# Fitting a nanobody to a helix and loop on an RNase H domain protein

A binder faces a chemical problem when exposed hydrophobic side chains sit beside charged ones: it must cover the former without stranding the latter away from water. This site, on an RNase H type-1 domain-containing protein from Gammaproteobacteria, mixed tryptophan, isoleucine and methionine with aspartates along a helix and a neighboring loop.

Target sequence: MTERHLEHKETLSNGCNIKVKAEILKDGSLGMFIGVYRPDGSVINENHDPRPHMMDMEAAMDWGIDIAKGIGNSQRSL

Starting nanobody: EVQLVESGGGLVQPGRSLTLSCAASGFTSSNTPAGWYRQAPGKQRELVAAIGDNLTVAIDSVRGRFTISRDNAKNSIYLQMNSLRPEDTALYYCAREGLSLGGGEYRKYWGQGTQVTVSS

Predicted starting complex, target first:
Amino acid sequence: MTERHLEHKETLSNGCNIKVKAEILKDGSLGMFIGVYRPDGSVINENHDPRPHMMDMEAAMDWGIDIAKGIGNSQRSL
Amino acid sequence: EVQLVESGGGLVQPGRSLTLSCAASGFTSSNTPAGWYRQAPGKQRELVAAIGDNLTVAIDSVRGRFTISRDNAKNSIYLQMNSLRPEDTALYYCAREGLSLGGGEYRKYWGQGTQVTVSS
């Protein structure tokens, strides 16, 4: 199962919400999730297992947070 | 030594296309996360598009017009920019994460940028 995991949730200044999760799976691979949501909870973007080719969970979280913020902050409406 | 070298920028008229390239060298692996960012005068740097193993994303203002891709054998990433508009004018940076062949820690590296100017 999951050996280790990190999770980040944040509400951006424009009201979008982000959720980023990284985990080291039993086979040693990195599992990830990136979610970006409007203030009403509707999905802007979800990506399951984007699987960056890296084994450092902290680097994976930093990358995922950067991507999620980039998508969320680029929203022109609501 | 890690190097990221962008090319393909220039001055073009609205509605035209450009292809940006970013050649990487000095990394231990060619398939680590990468992306394109841009900074317009007086604005903060913003994400344009990013690529990982199972992910390609682009921000809403360029979706359908810009496409990120990569060629791992050439250690390169690309940004195809179609239907260019004046608001796309910016300095475009490529960024890539990884380990240097020369040793050290996993980190994010940036190119020097290539200018794209869209004007009549």

All structures and binding effects here were predicted, not measured, and may be mistaken. Each round mutated the nanobody's parent sequence, the best design so far, and was judged against it. Numbering runs sequentially along each chain, not by an antibody scheme.

## Round 1: Ile59→Leu

Ile59, in CDR2, rested against Ser74 on the target helix. Replacing it with leucine had a strongly negative predicted effect, and no reliable binding pose emerged. The two residues are isomers, so shape probably mattered, though that contact hardly explained so large a loss.

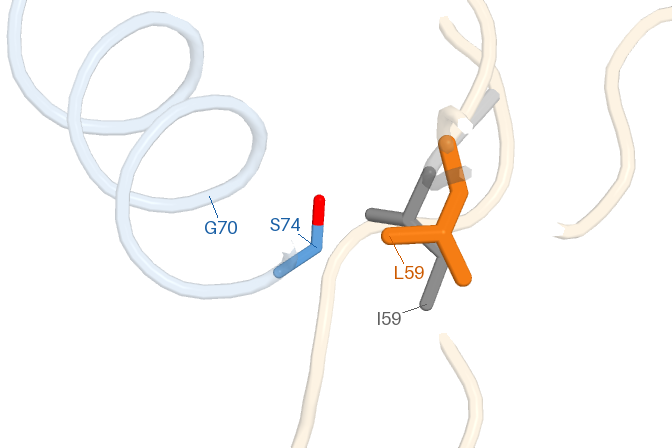
Ile59→Leu near target Gly70 and Ser74, with the old side chain gray, the new one orange and target residues blue. These views use one predicted model apiece and draw its polar contacts as dashes; the discussion ignores those that don't recur across predictions.

## Round 2: Thr32→Asp/Asn54→His/Leu99→Tyr/Tyr106→Trp

Thr32 in CDR1 grazed target His53, and Asn54 in CDR2 hydrogen-bonded to the target backbone at Asp49 and Pro50. In CDR3, Leu99 had no stable partner, while Tyr106 lay against target Met54 and Ala59. The predicted effect was neutral. His54 traded hydrogen bonds for packing against target Asp49 and Arg51, and Trp106 kept the tyrosine's partners, perhaps leaving the balance unchanged.

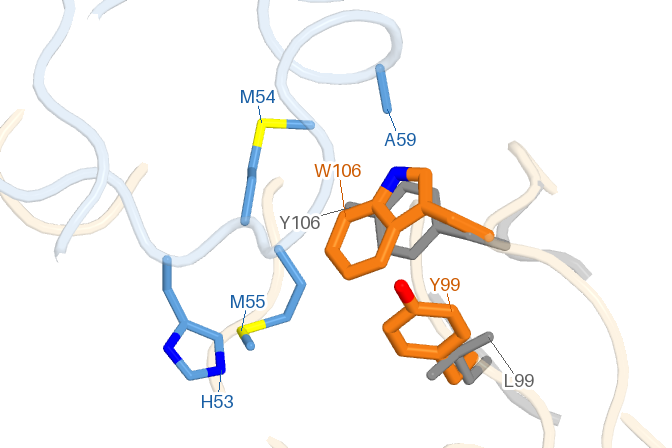
Tyr106→Trp and Leu99→Tyr with target His53, Met54, Met55 and Ala59.

## Round 3: Asn31→Pro

Asn31, in CDR1, touched and hydrogen-bonded to target His53. Proline made essentially no predicted difference. It formed no lasting contact, suggesting that the hydrogen bond was dispensable.

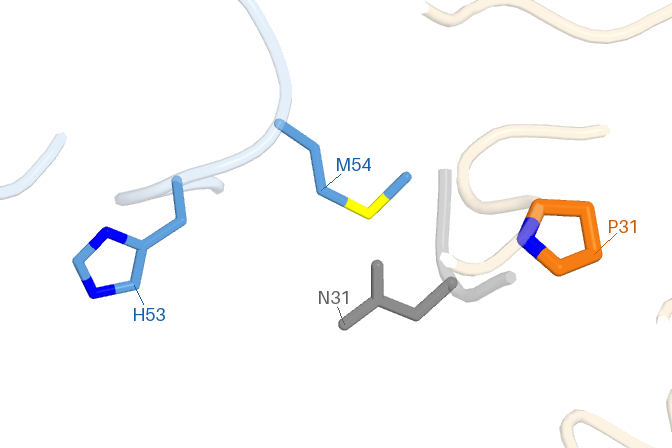
Asn31→Pro beside target His53 and Met54.

## Round 4: Thr32→Asp/Pro33→Trp/Ile51→Thr/Asn54→Trp

Pro33, in CDR1, nestled against target Pro52, Met54 and Trp63. Thr32 and Ile51 brushed target His53 and Trp63 respectively, and Asn54 held the target backbone. The predicted effect was sharply negative, and the complex could not be modelled with confidence. The tryptophans may have crowded the site, but no single mutation could be blamed.

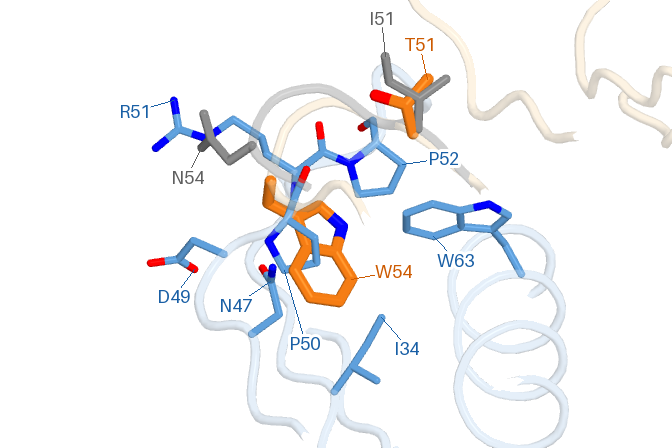
Asn54→Trp and Ile51→Thr, overlaid on the parent's pose, near target Asp49, Pro50 and Trp63.

## Round 5: Thr32→Val/Ala50→Ser/Ile51→Ala/Ile59→Thr

In CDR2, Ala50 and Ile59 met the target helix at Ile67 and Ser74, while Thr32 and Ile51 made only glancing contacts. Together, the mutations had a large negative predicted effect. No dependable pose remained, possibly because CDR2 had lost hydrophobic surface.

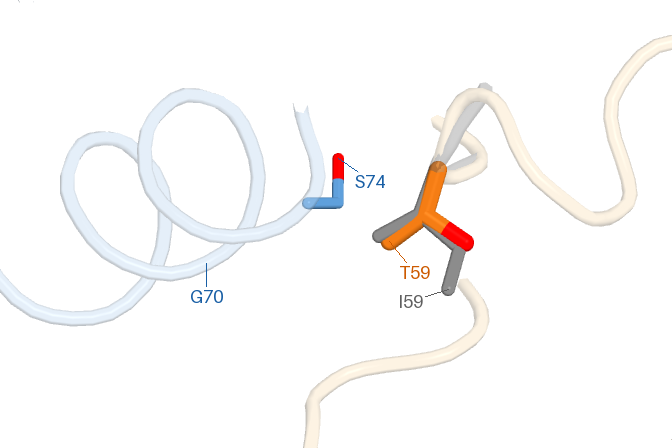
Ile59→Thr, overlaid on the parent's pose, near target Gly70 and Ser74.

## Round 6: Ile51→Leu/Asn54→Ser/Val57→Pro/Tyr106→Arg

Val57, in CDR2, leaned on target Ile71, and Tyr106 on target Met54 and Ala59. Ile51 skimmed target Trp63, and Asn54 bonded to the target backbone. The predicted effect was strongly negative, with no trustworthy pose. Proline might have distorted CDR2, although any of the four could have contributed.

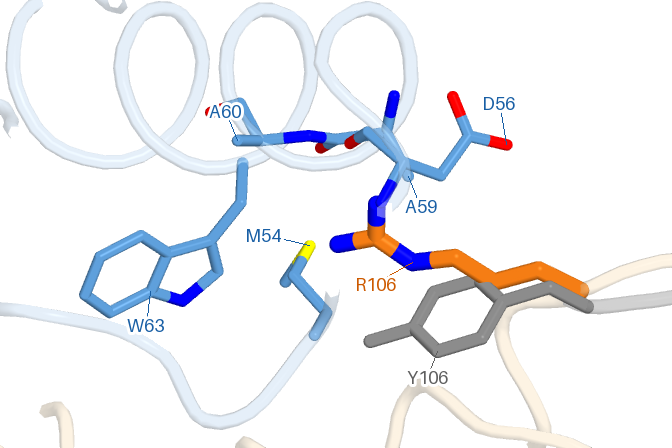
Tyr106→Arg, overlaid on the parent's pose, near target Met54, Asp56 and Ala59.

## Round 7: Ser29→Asp/Thr32→Asp/Asn54→His/Glu97→Tyr

Glu97, in CDR3, lay against target Trp63. Ser29 and Thr32 only just reached target His53, and Asn54 bonded to the target backbone. The predicted effect was positive, and this became the parent sequence.

Tyr97 packed against target Met54, Ala59 and Trp63, hydrogen-bonding to Asp62 and the Trp63 backbone. His54 leaned on target Pro50 and Arg51, Tyr106 reached target Asp56, and both new aspartates stayed peripheral. An uncharged ring plausibly suited this hydrophobic, acid-rimmed patch better than glutamate, though this round alone could not assign credit.

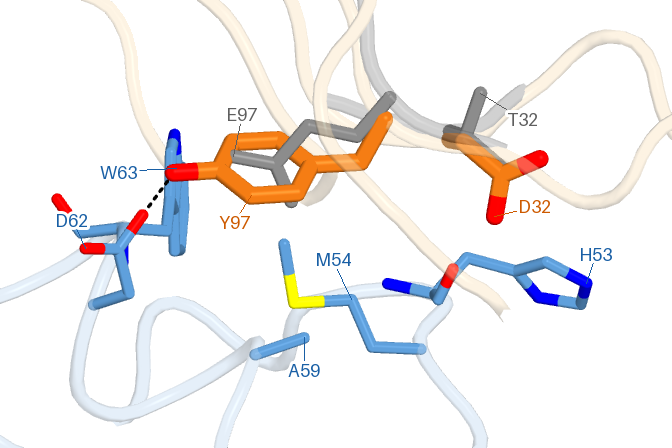
Glu97→Tyr and Thr32→Asp with target His53, Met54, Ala59, Asp62 and Trp63.

## Round 8: Asp32→Thr

Asp32 made only marginal contact with target His53. Restoring threonine had a positive predicted effect and was carried forward. Thr32 settled against target His53 and Met54, while the nanobody's Asp53 gained hydrogen bonds to target His53 and the Arg51 backbone. An uncharged side chain is easier to shield from water, which may have let the loops fit more closely.

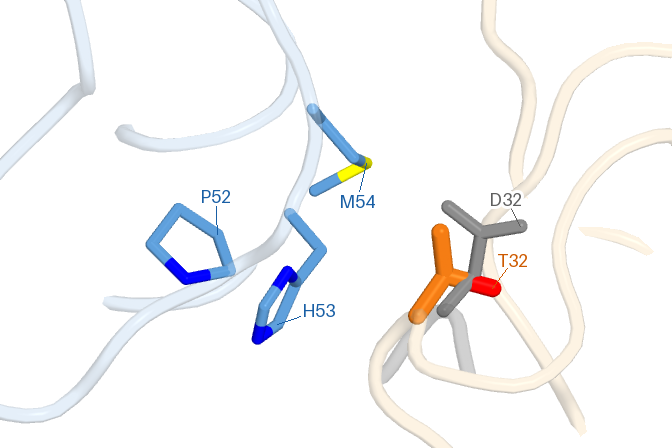
Asp32→Thr beside target Pro52, His53 and Met54.

## Round 9: Tyr106→Arg

Tyr106 now covered target Met54 and Asp56. With arginine, the predicted effect was negative. Arg106 hydrogen-bonded to the backbone of target Met54 but formed no salt bridge, and the nanobody's Thr32 and Pro33 lost their packing against that methionine. The aromatic ring probably helped organize this cluster.

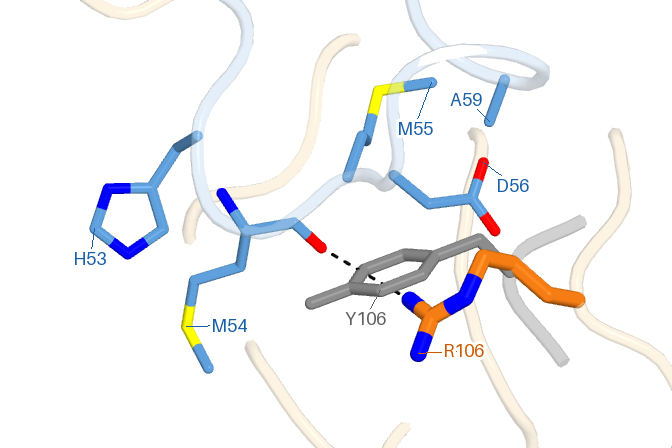
Tyr106→Arg near target Met54, Met55, Asp56 and Ala59.

## Round 10: His54→Asn

In the parent sequence, His54 touched target Arg51 and hydrogen-bonded to the target backbone at Asp49. The predicted effect of returning to asparagine was positive, and the mutation was kept. Asn54 bonded to the backbones of both target His48 and Asp49, suggesting that its compact amide fitted this strand better.

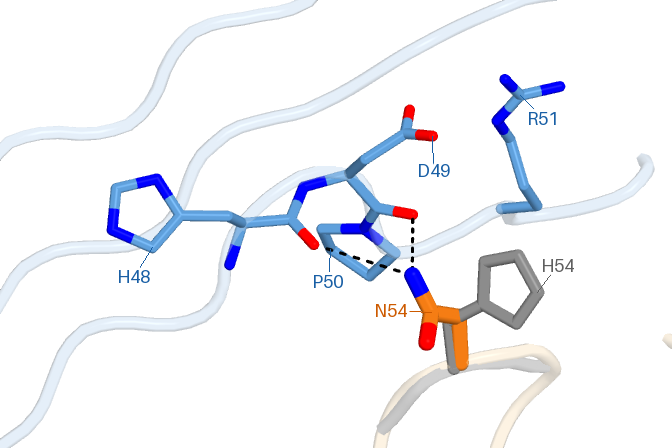
His54→Asn with target His48, Asp49, Pro50 and Arg51.

## Round 11: Thr32→Asn/Asn54→His/Tyr97→Arg/Tyr106→Trp

Thr32, Tyr97 and Tyr106 all touched target Met54, while Asn54 held the target strand. A large negative predicted effect followed. Arg97 formed salt bridges with target Asp62 and Asp66, and Trp106 stayed on target Met54, but Asn32 disengaged and His54 lacked the backbone bonds. The new charge pairs apparently could not offset the combined losses.

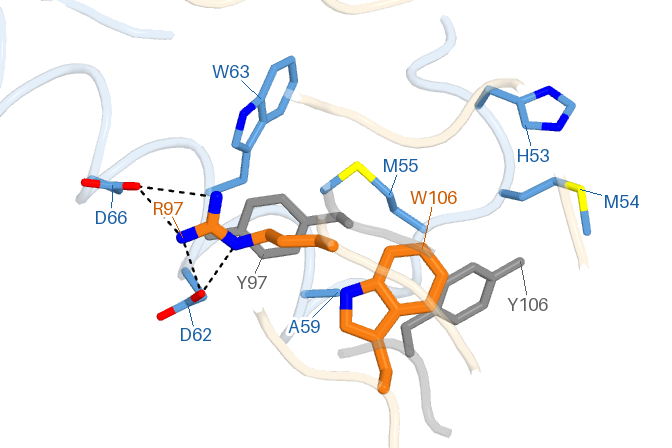
Tyr97→Arg and Tyr106→Trp with target Met54, Asp62, Trp63 and Asp66.

## Round 12: Asn31→Ser/Pro33→Ala/Tyr97→Phe/Tyr106→Arg

Asn31 touched target His53, while Pro33 and both tyrosines gathered around target Met54, with Tyr97 also hydrogen-bonding to the helix. The predicted effect was heavily negative. Ala33 and Phe97 kept target Trp63 but lost Met54, Ser31 only brushed the loop, and Arg106 found no stable partner. Reduced packing and the missing hydroxyl at position 97 may both have contributed.

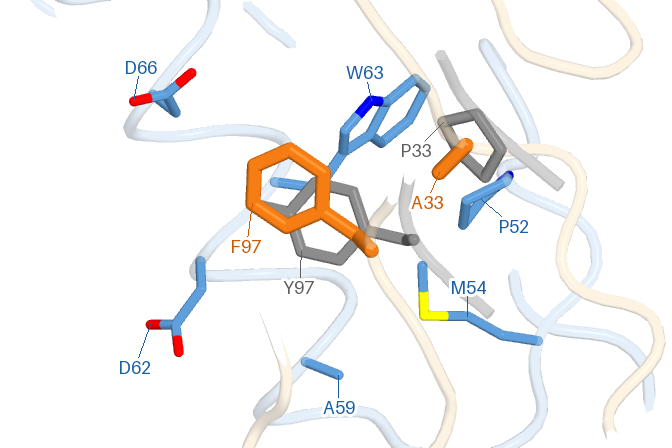
Tyr97→Phe and Pro33→Ala with target Pro52, Met54, Asp62 and Trp63.

## Round 13: Asn31→Phe/Ile59→Val/Tyr97→Trp/Tyr106→Thr

Asn31 and Ile59 met target His53 and Ser74 respectively, and both tyrosines flanked target Met54. This combination's predicted effect was strongly negative. Phe31 and Val59 preserved their contacts, but Trp97 packed without the tyrosine's hydrogen bonds, and Thr106 lost hold of the target. The CDR3 mutations seemed the likelier causes, though neither was isolated.

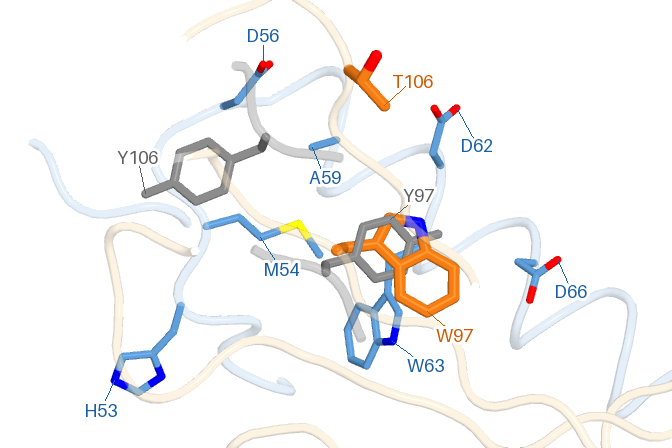
Tyr97→Trp and Tyr106→Thr with target Met54, Asp56, Asp62 and Trp63.

## Round 14: Tyr97→Glu

Tyr97 lay across target Met54, Asp62 and Trp63, hydrogen-bonding to the latter two. Glutamate alone produced a large negative predicted effect. It retained only the contact with target Trp63, and its charge was probably unwelcome near the helix's aspartates. This comparison isolated the tyrosine's importance.

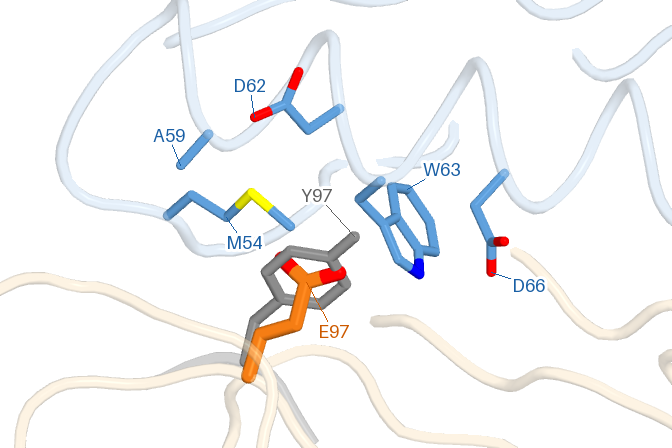
Tyr97→Glu with target Met54, Asp62, Trp63 and Asp66.

## Round 15: Thr32→Val

Thr32 sat against target His53 and Met54. Valine's predicted effect was neutral, so threonine stayed. Val32 still reached the methionine, suggesting that a small, uncharged, branched side chain mattered more than the hydroxyl.

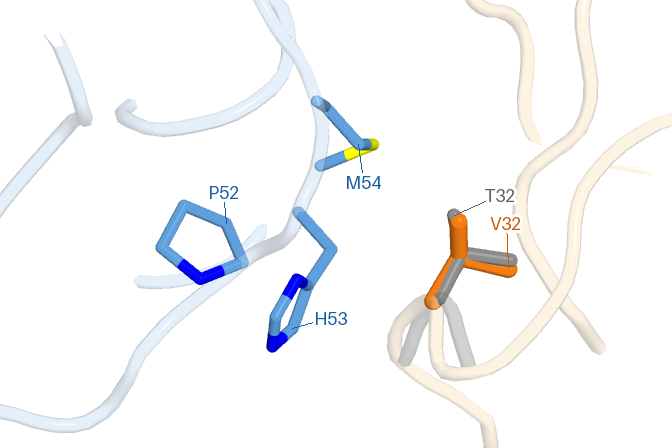
Thr32→Val beside target Pro52, His53 and Met54.

## Round 16: Asn31→Tyr

Asn31 rested on target His53. The predicted effect of tyrosine was negligible, and the parent sequence stood. Tyr31 kept the same partner, consistent with a tolerant position at the interface's edge.

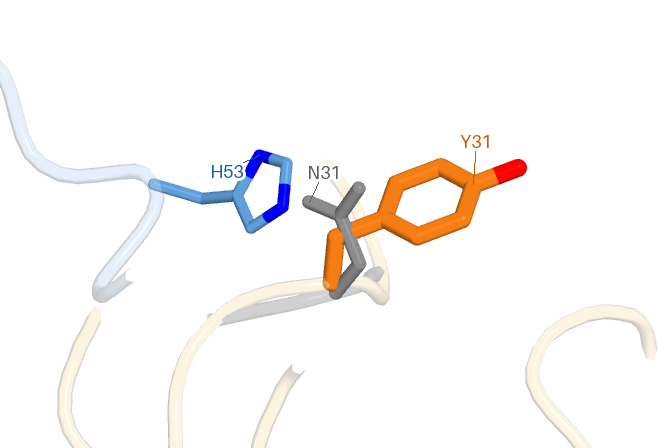
Asn31→Tyr beside target His53.

## Ser29→Asp/Glu97→Tyr: what the predictions favored

The best design came from round 10: EVQLVESGGGLVQPGRSLTLSCAASGFTDSNTPAGWYRQAPGKQRELVAAIGDNLTVAIDSVRGRFTISRDNAKNSIYLQMNSLRPEDTALYYCARYGLSLGGGEYRKYWGQGTQVTVSS

It ranked far above the start, with a confidently modelled interface. Only Ser29→Asp/Glu97→Tyr distinguished the two, and Asp29 was never tested alone.

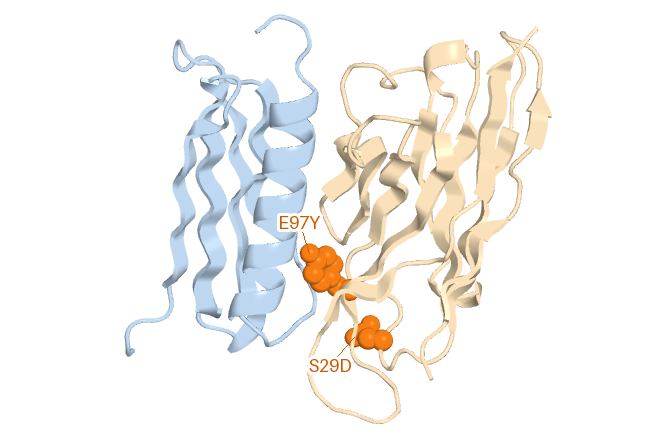
The final complex, with the target pale blue, the nanobody pale orange and side chains differing from the start as orange spheres.

The predictions favored a tyrosine at nanobody position 97, combining ring packing against target Met54 and Trp63 with a hydrogen bond to Asp62. Around it, they preferred an aromatic residue at 106 and threonine or valine at 32, with asparagine at 54 to engage the target backbone and isoleucine at 59 against the helix. The best design also kept hydrophobic contacts through its Pro33, Leu47, Leu55 and Val57, while its Tyr37 and Lys108 paired with target Asp66, although none of these was tested individually.

Nanobody position 31 tolerated very different residues. The predictions disfavored aspartate at 32, glutamate at 97, arginine at 106 and even leucine at 59. On this acid-rimmed surface, they rewarded close packing with well-placed hydrogen bonds, and no variant that added an arginine improved on its parent.